Engineer: The target is a four helix bundle protein from Odoribacter.

Target sequence: MNRKLNIGEMQMWQDAENLVEEIYRQISDAGSYSFNRHFRRIVLAILGNLTESGHATSQPQYCAFLSAAESACNEIRHMLRTARYYRYLPNSVSDKLEEECRELALRIQGVIRNTESCFPVPAEKVKARKKRPKKNNNF

Starting minibinder sequence: MISKKKFKKLVKKLAKIADKIKNDPKAKKIMKELVEEAKDVNPNFPRAAKAQLAAIIRLGLDYLKKRKGIDPKIIKAVDKLYKELMKA

Analyst: All structures and changes in binding here are computed predictions, not measurements.

Engineer: How does p.Asp40Ala, in the binder's second helix, fare?

Analyst: It scores far below the starting design, which remains the incumbent. Asp40 forms a salt bridge with target Arg37, and alanine has no charge to offer. Losing that pair is a plausible cause, though the mutant has no reliable pose to inspect.

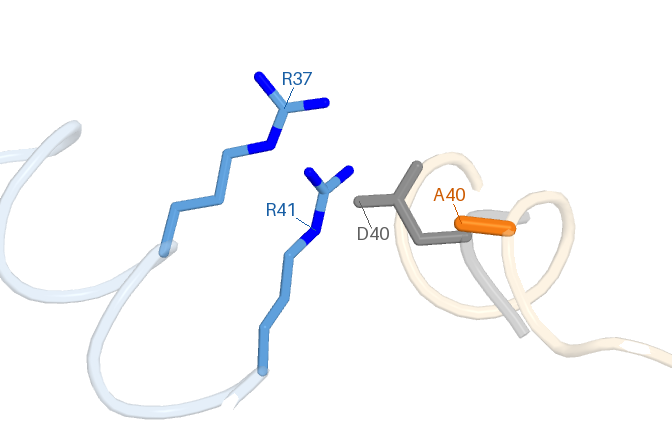
Binder p.Asp40Ala is shown with the old side chain gray, the new one orange, and target Arg37 and Arg41 blue. Throughout, dashed lines are the polar contacts of just the one model drawn; the text goes by what most predictions agree on, which may be fewer bonds.

Engineer: What about p.Gln52Tyr, in the third helix?

Analyst: It is predicted to be very harmful. Gln52 lies against target Leu44 and Gly48 and hydrogen-bonds to the Leu44 backbone. The mutant cannot be placed with confidence, but a rigid ring probably fits poorly so near the target's main chain.

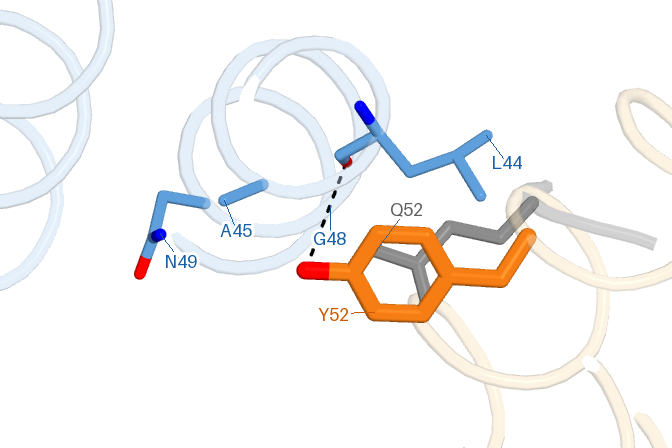
Binder p.Gln52Tyr is shown with target Leu44, Ala45, Gly48 and Asn49.

Engineer: And p.Glu37Asp, in the second helix?

Analyst: This mutant outperforms the start in silico and becomes the incumbent. Aspartate keeps the hydrogen bond to target Tyr24 and the salt bridge to target Arg40, and adds packing against Tyr24. The shorter acid may sit more snugly between them, outweighing the loss of binder Glu33's bridge to Arg40 and binder Phe45's contact with target Glu52.

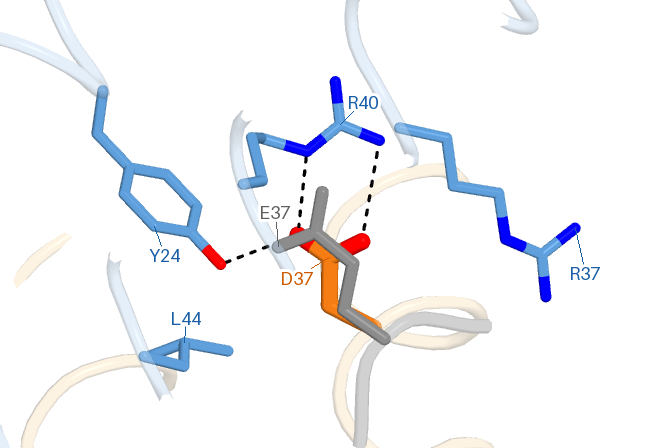
Binder p.Glu37Asp is shown with target Tyr24, Arg37, Arg40 and Leu44.

Engineer: On that background, what does p.Ala51Leu do in the third helix?

Analyst: The predicted effect is strongly negative. Either side chain touches target Thr51, so leucine finds no new partner. Some contacts appear elsewhere, but binder Asp37 stops packing against target Tyr24, and binder Gln52 leaves target Gly48. The extra bulk may disturb how the helices sit together.

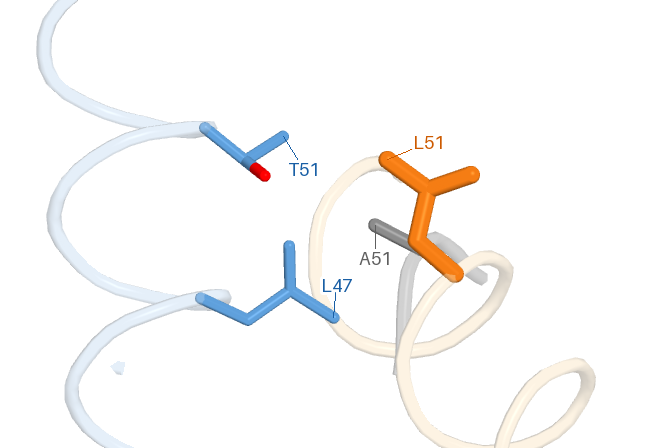
Binder p.Ala51Leu is shown with target Leu47 and Thr51.

Engineer: Suppose p.Glu33Val in the second helix comes with p.Ala48Tyr in the third.

Analyst: The pair scores far below the incumbent. Binder position 33 trades target Tyr33 for target Arg40. Tyr48 keeps alanine's contact with target Gly48 and the backbone hydrogen bond to target Glu52, but no longer packs against the latter. The binder shifts, and its Gln52 loses both packing and hydrogen bonding to target Leu44. Crowding by the ring could explain this, although neither mutation is isolated.

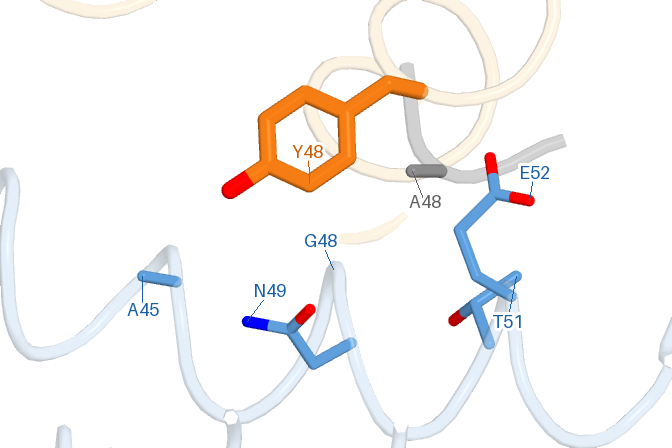
Binder p.Ala48Tyr is shown with target Ala45, Gly48, Asn49, Thr51 and Glu52.

Engineer: How about p.Ile56Lys, in the third helix?

Analyst: It underperforms badly in silico. Ile56 makes a hydrophobic contact with target Leu44. The mutant yields no trustworthy pose, but burying a charge against leucine would be expected to cost hydration with nothing in return.

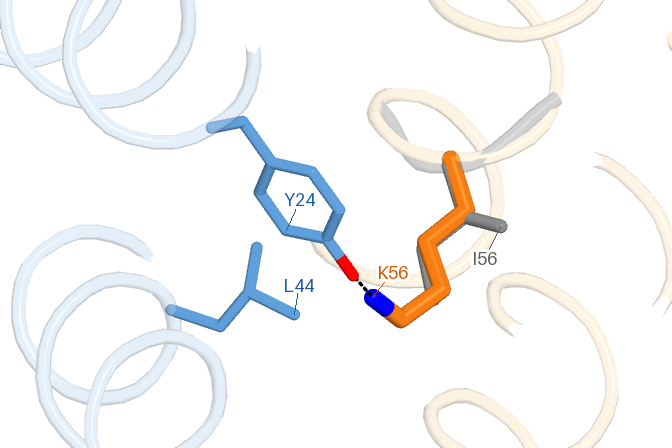
Binder p.Ile56Lys is shown with target Tyr24 and Leu44.

Engineer: What happens with p.Lys26Glu in the second helix plus p.Ala48Glu in the third?

Analyst: Together they are predicted to be very harmful, and the binding geometry becomes uncertain. In the incumbent, Lys26 pairs with target Asp29, and Ala48 nestles against target Gly48 and Glu52. Each mutation would put an acid near another acid, so repulsion is plausible at either site, but their shares cannot be separated.

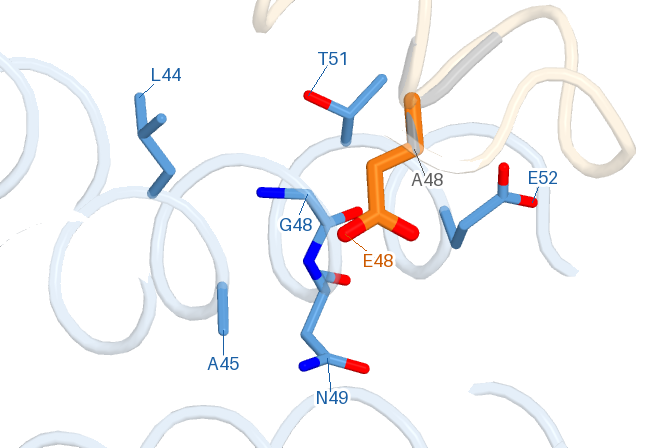
Binder p.Ala48Glu is laid onto the earlier design's pose, with target residues including Gly48, Thr51 and Glu52.

Engineer: And p.Ala48Val alone?

Analyst: It scores below the incumbent. Valine still touches target Gly48 and Glu52, but the backbone hydrogen bond to Glu52 disappears, as does binder Gln52's contact with Gly48. New salt bridges elsewhere do not compensate. Glycine lets another helix approach closely, and a branched side chain probably obstructs that approach.

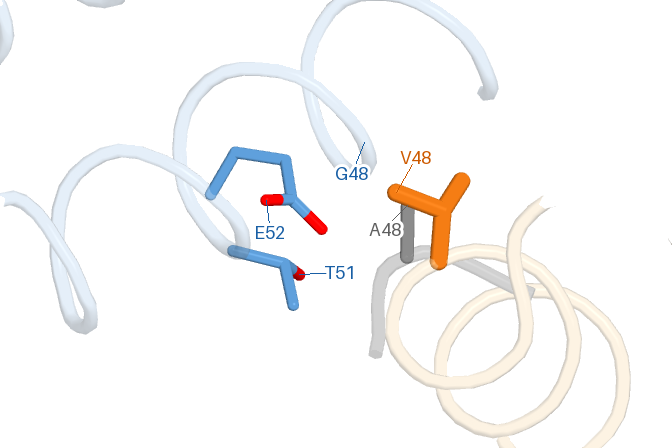
Binder p.Ala48Val is shown with target Gly48, Thr51 and Glu52.

Engineer: What of p.Asp40Tyr in the second helix with p.Arg58Asn in the third?

Analyst: The predicted effect is negative. Tyr40 rests against target Arg41, giving up aspartate's salt bridge to target Arg37, and binder Glu36 loses its bridge to that arginine too. Neither residue at binder position 58 has a lasting partner. Lost charge pairing would fit the earlier alanine result at position 40, though the asparagine may also contribute.

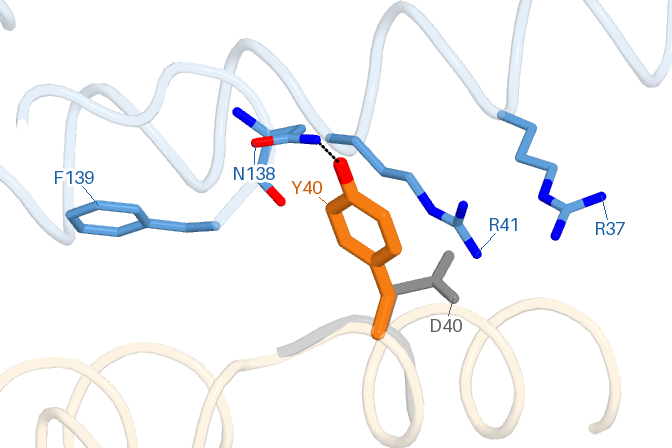
Binder p.Asp40Tyr is shown with target Arg37, Arg41, Asn138 and Phe139.

Engineer: How do the third-helix neighbours p.Arg58Lys and p.Leu59Val do together?

Analyst: They are predicted to be helpful, and both join Asp37 in the incumbent. Lys58 forms a salt bridge with target Glu21, where arginine has no stable contact, while Val59 preserves leucine's packing against target Glu21 and Tyr24. Elsewhere, binder Phe45 regains target Glu52 and binder Arg47 hydrogen-bonds to target His55, though binder Glu36 loses its bridge to target Arg37. The new charge pair is an attractive explanation, but the gain belongs to the mutations jointly.

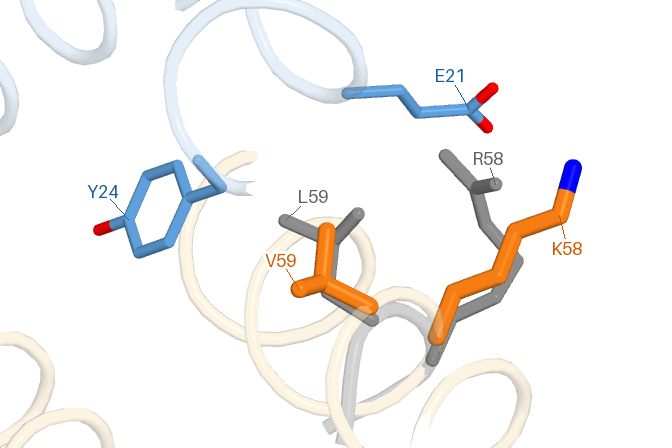
Binder p.Arg58Lys and p.Leu59Val are shown with target Glu21 and Tyr24.

Engineer: What does p.Leu34Tyr do in the second helix?

Analyst: It scores above the incumbent and is carried forward. Tyrosine retains leucine's contact with target Tyr24 and adds a hydrogen bond to target Ser28, in a loop. Binder Ala51 also gains contact with target Leu47. A ring tipped with a hydroxyl seems suited to this spot, where an aromatic surface meets a polar one.

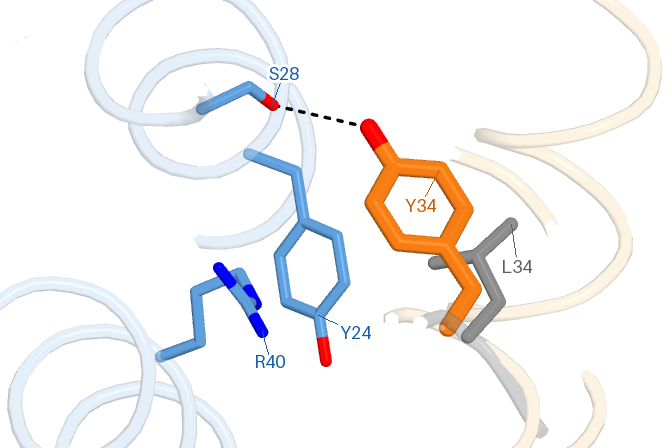
Binder p.Leu34Tyr is shown with target Tyr24, Ser28 and Arg40.

Engineer: And p.Lys26Leu, in the same helix?

Analyst: It is predicted to be harmless but no improvement, so the incumbent stays. The salt bridge to target Asp29 gives way to simple packing against that residue. The bridge therefore looks dispensable, perhaps because water competes for both charges.

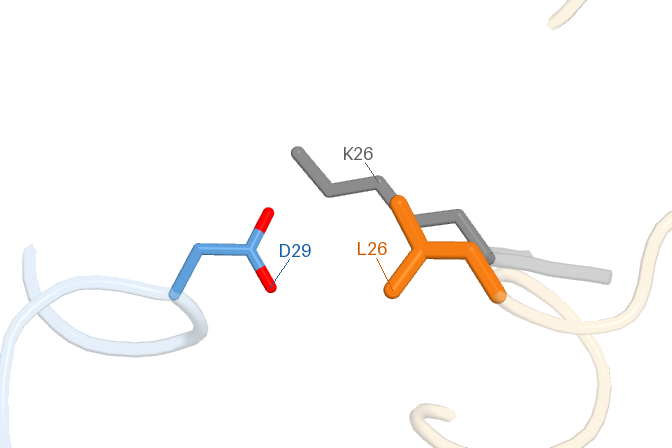
Binder p.Lys26Leu is shown with target Asp29.

Engineer: How does p.Ala55Tyr fare in the third helix?

Analyst: This mutant underperforms by a wide margin in silico. Alanine only grazes target Val20 and Leu47, whereas tyrosine presses on both and reaches target Glu17 and Glu21. However, binder Lys58 and Val59 lose their contacts with Glu21, and binder Ala51 loses Leu47. The ring apparently displaces interactions worth more than its own.

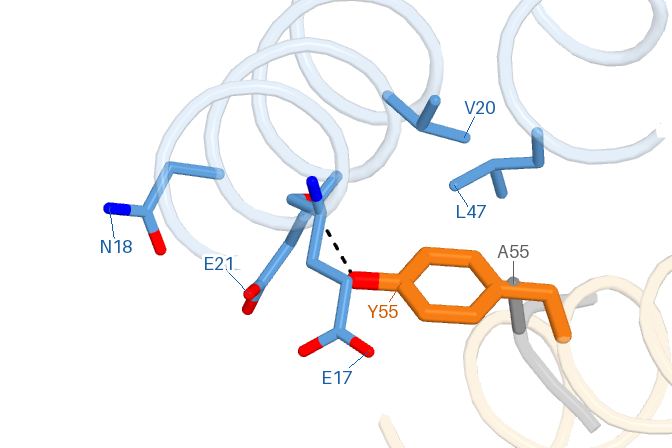
Binder p.Ala55Tyr is shown with target Glu17, Asn18, Val20, Glu21 and Leu47.

Engineer: What about reversing a charge in that helix with p.Arg47Glu?

Analyst: The predicted effect is neutral, and the incumbent keeps arginine. Both side chains lie against target His55, which suggests that the sign of the charge matters little here.

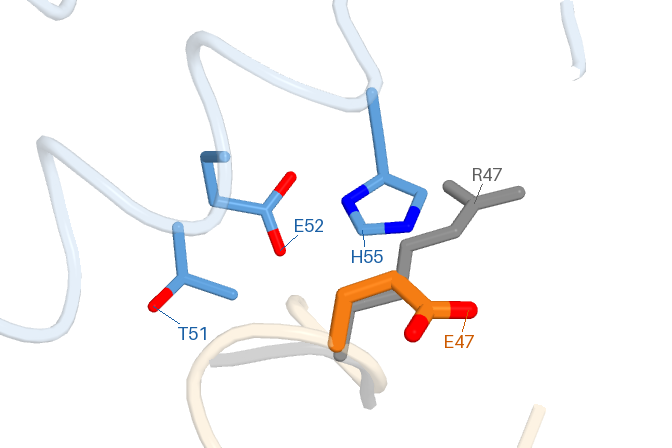
Binder p.Arg47Glu is shown with target Thr51, Glu52 and His55.

Engineer: And p.Ile30Met, in the second helix?

Analyst: It scores about level with the incumbent and is not kept. Methionine touches target Ser28 just as isoleucine does, so the more flexible hydrophobic chain seems to add nothing.

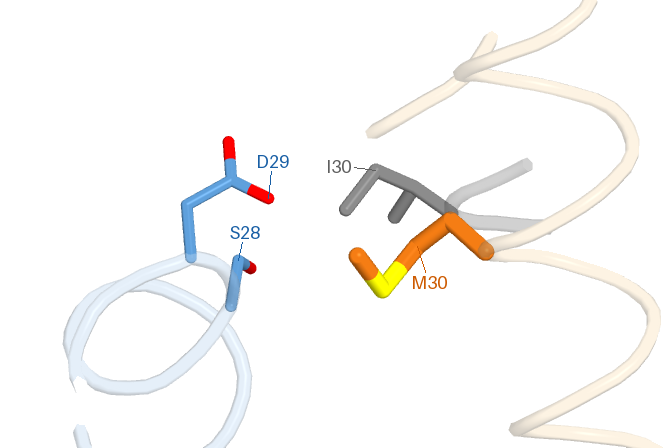
Binder p.Ile30Met is shown with target Ser28 and Asp29.

Engineer: What does p.Asp37Tyr do in that helix?

Analyst: It is predicted to be very harmful. Tyrosine packs against target Tyr24, Arg37 and Arg40 and hydrogen-bonds to Arg40. Yet aspartate's hydrogen bond to Tyr24 and salt bridge to Arg40 are gone, along with binder Glu33's bridge to that arginine. Glutamate and aspartate both supply the charge and the bond to Tyr24, and broader packing appears to be a poor substitute.

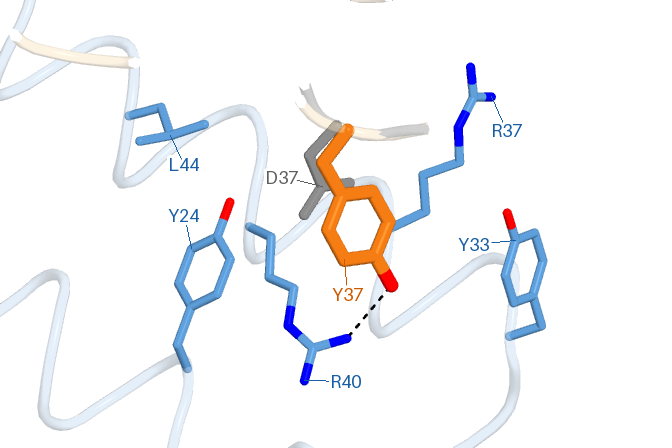
Binder p.Asp37Tyr is shown with target Tyr24, Tyr33, Arg37, Arg40 and Leu44.

Engineer: How about its neighbour, p.Glu36Gln?

Analyst: The mutant roughly matches the incumbent in silico, so glutamate stays. Glu36 has a backbone hydrogen bond to target Arg37, while Gln36 only brushes target Tyr33 and Arg37. Binder Phe45, in a loop, gains contact with target Phe65. The contacts do not tell us whether these changes cancel or are simply minor.

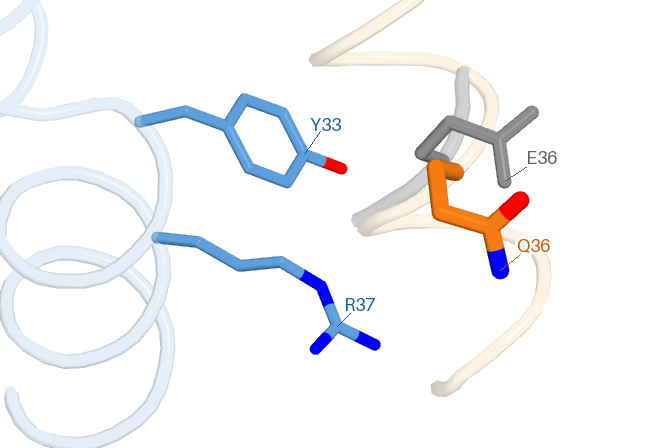
Binder p.Glu36Gln is shown with target Tyr33 and Arg37.

Engineer: Which design is best overall?

Analyst: The incumbent carrying p.Leu34Tyr, p.Glu37Asp, p.Arg58Lys and p.Leu59Val. It scores far above the start, and its interface is predicted with confidence.

Its sequence is: MISKKKFKKLVKKLAKIADKIKNDPKAKKIMKEYVEDAKDVNPNFPRAAKAQLAAIIKVGLDYLKKRKGIDPKIIKAVDKLYKELMKA

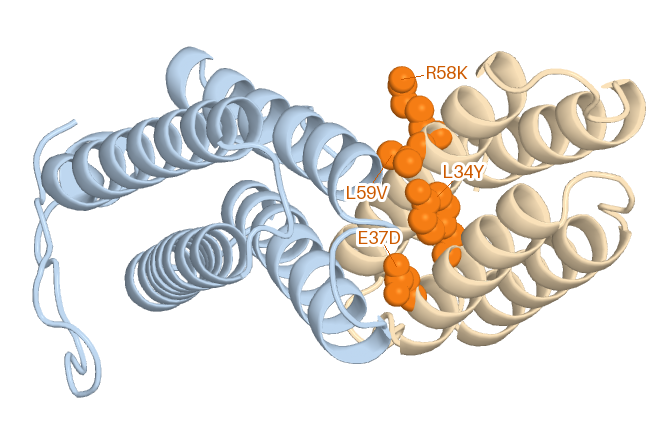
The whole complex is shown with the target pale blue, the binder pale orange, and side chains that differ from the start as orange spheres.

Engineer: So what does this target want from a binder?

Analyst: On the binder's second helix, the predictions favor acids facing the target's arginines: Asp40 for Arg37, and Asp37 for Arg40 and nearby Tyr24, with aspartate preferred to glutamate at binder position 37. They also favor Tyr34, which packs against target Tyr24 while hydrogen-bonding to target Ser28.

On the third helix, they favor a close fit. That means small residues at 48, 51 and 55, with alanine preferred at each, and Gln52 and hydrophobic Ile56 against target Leu44. Lys58 and Val59 are favored as a pair beside target Glu21. Binder positions 26, 30, 36 and 47 look more tolerant, at least of the single mutations seen here.

The predictions argue against removing the acids at binder positions 37 and 40, putting lysine at 56 or a ring at 52, and enlarging those three alanines, even when the bigger side chain touches more of the target.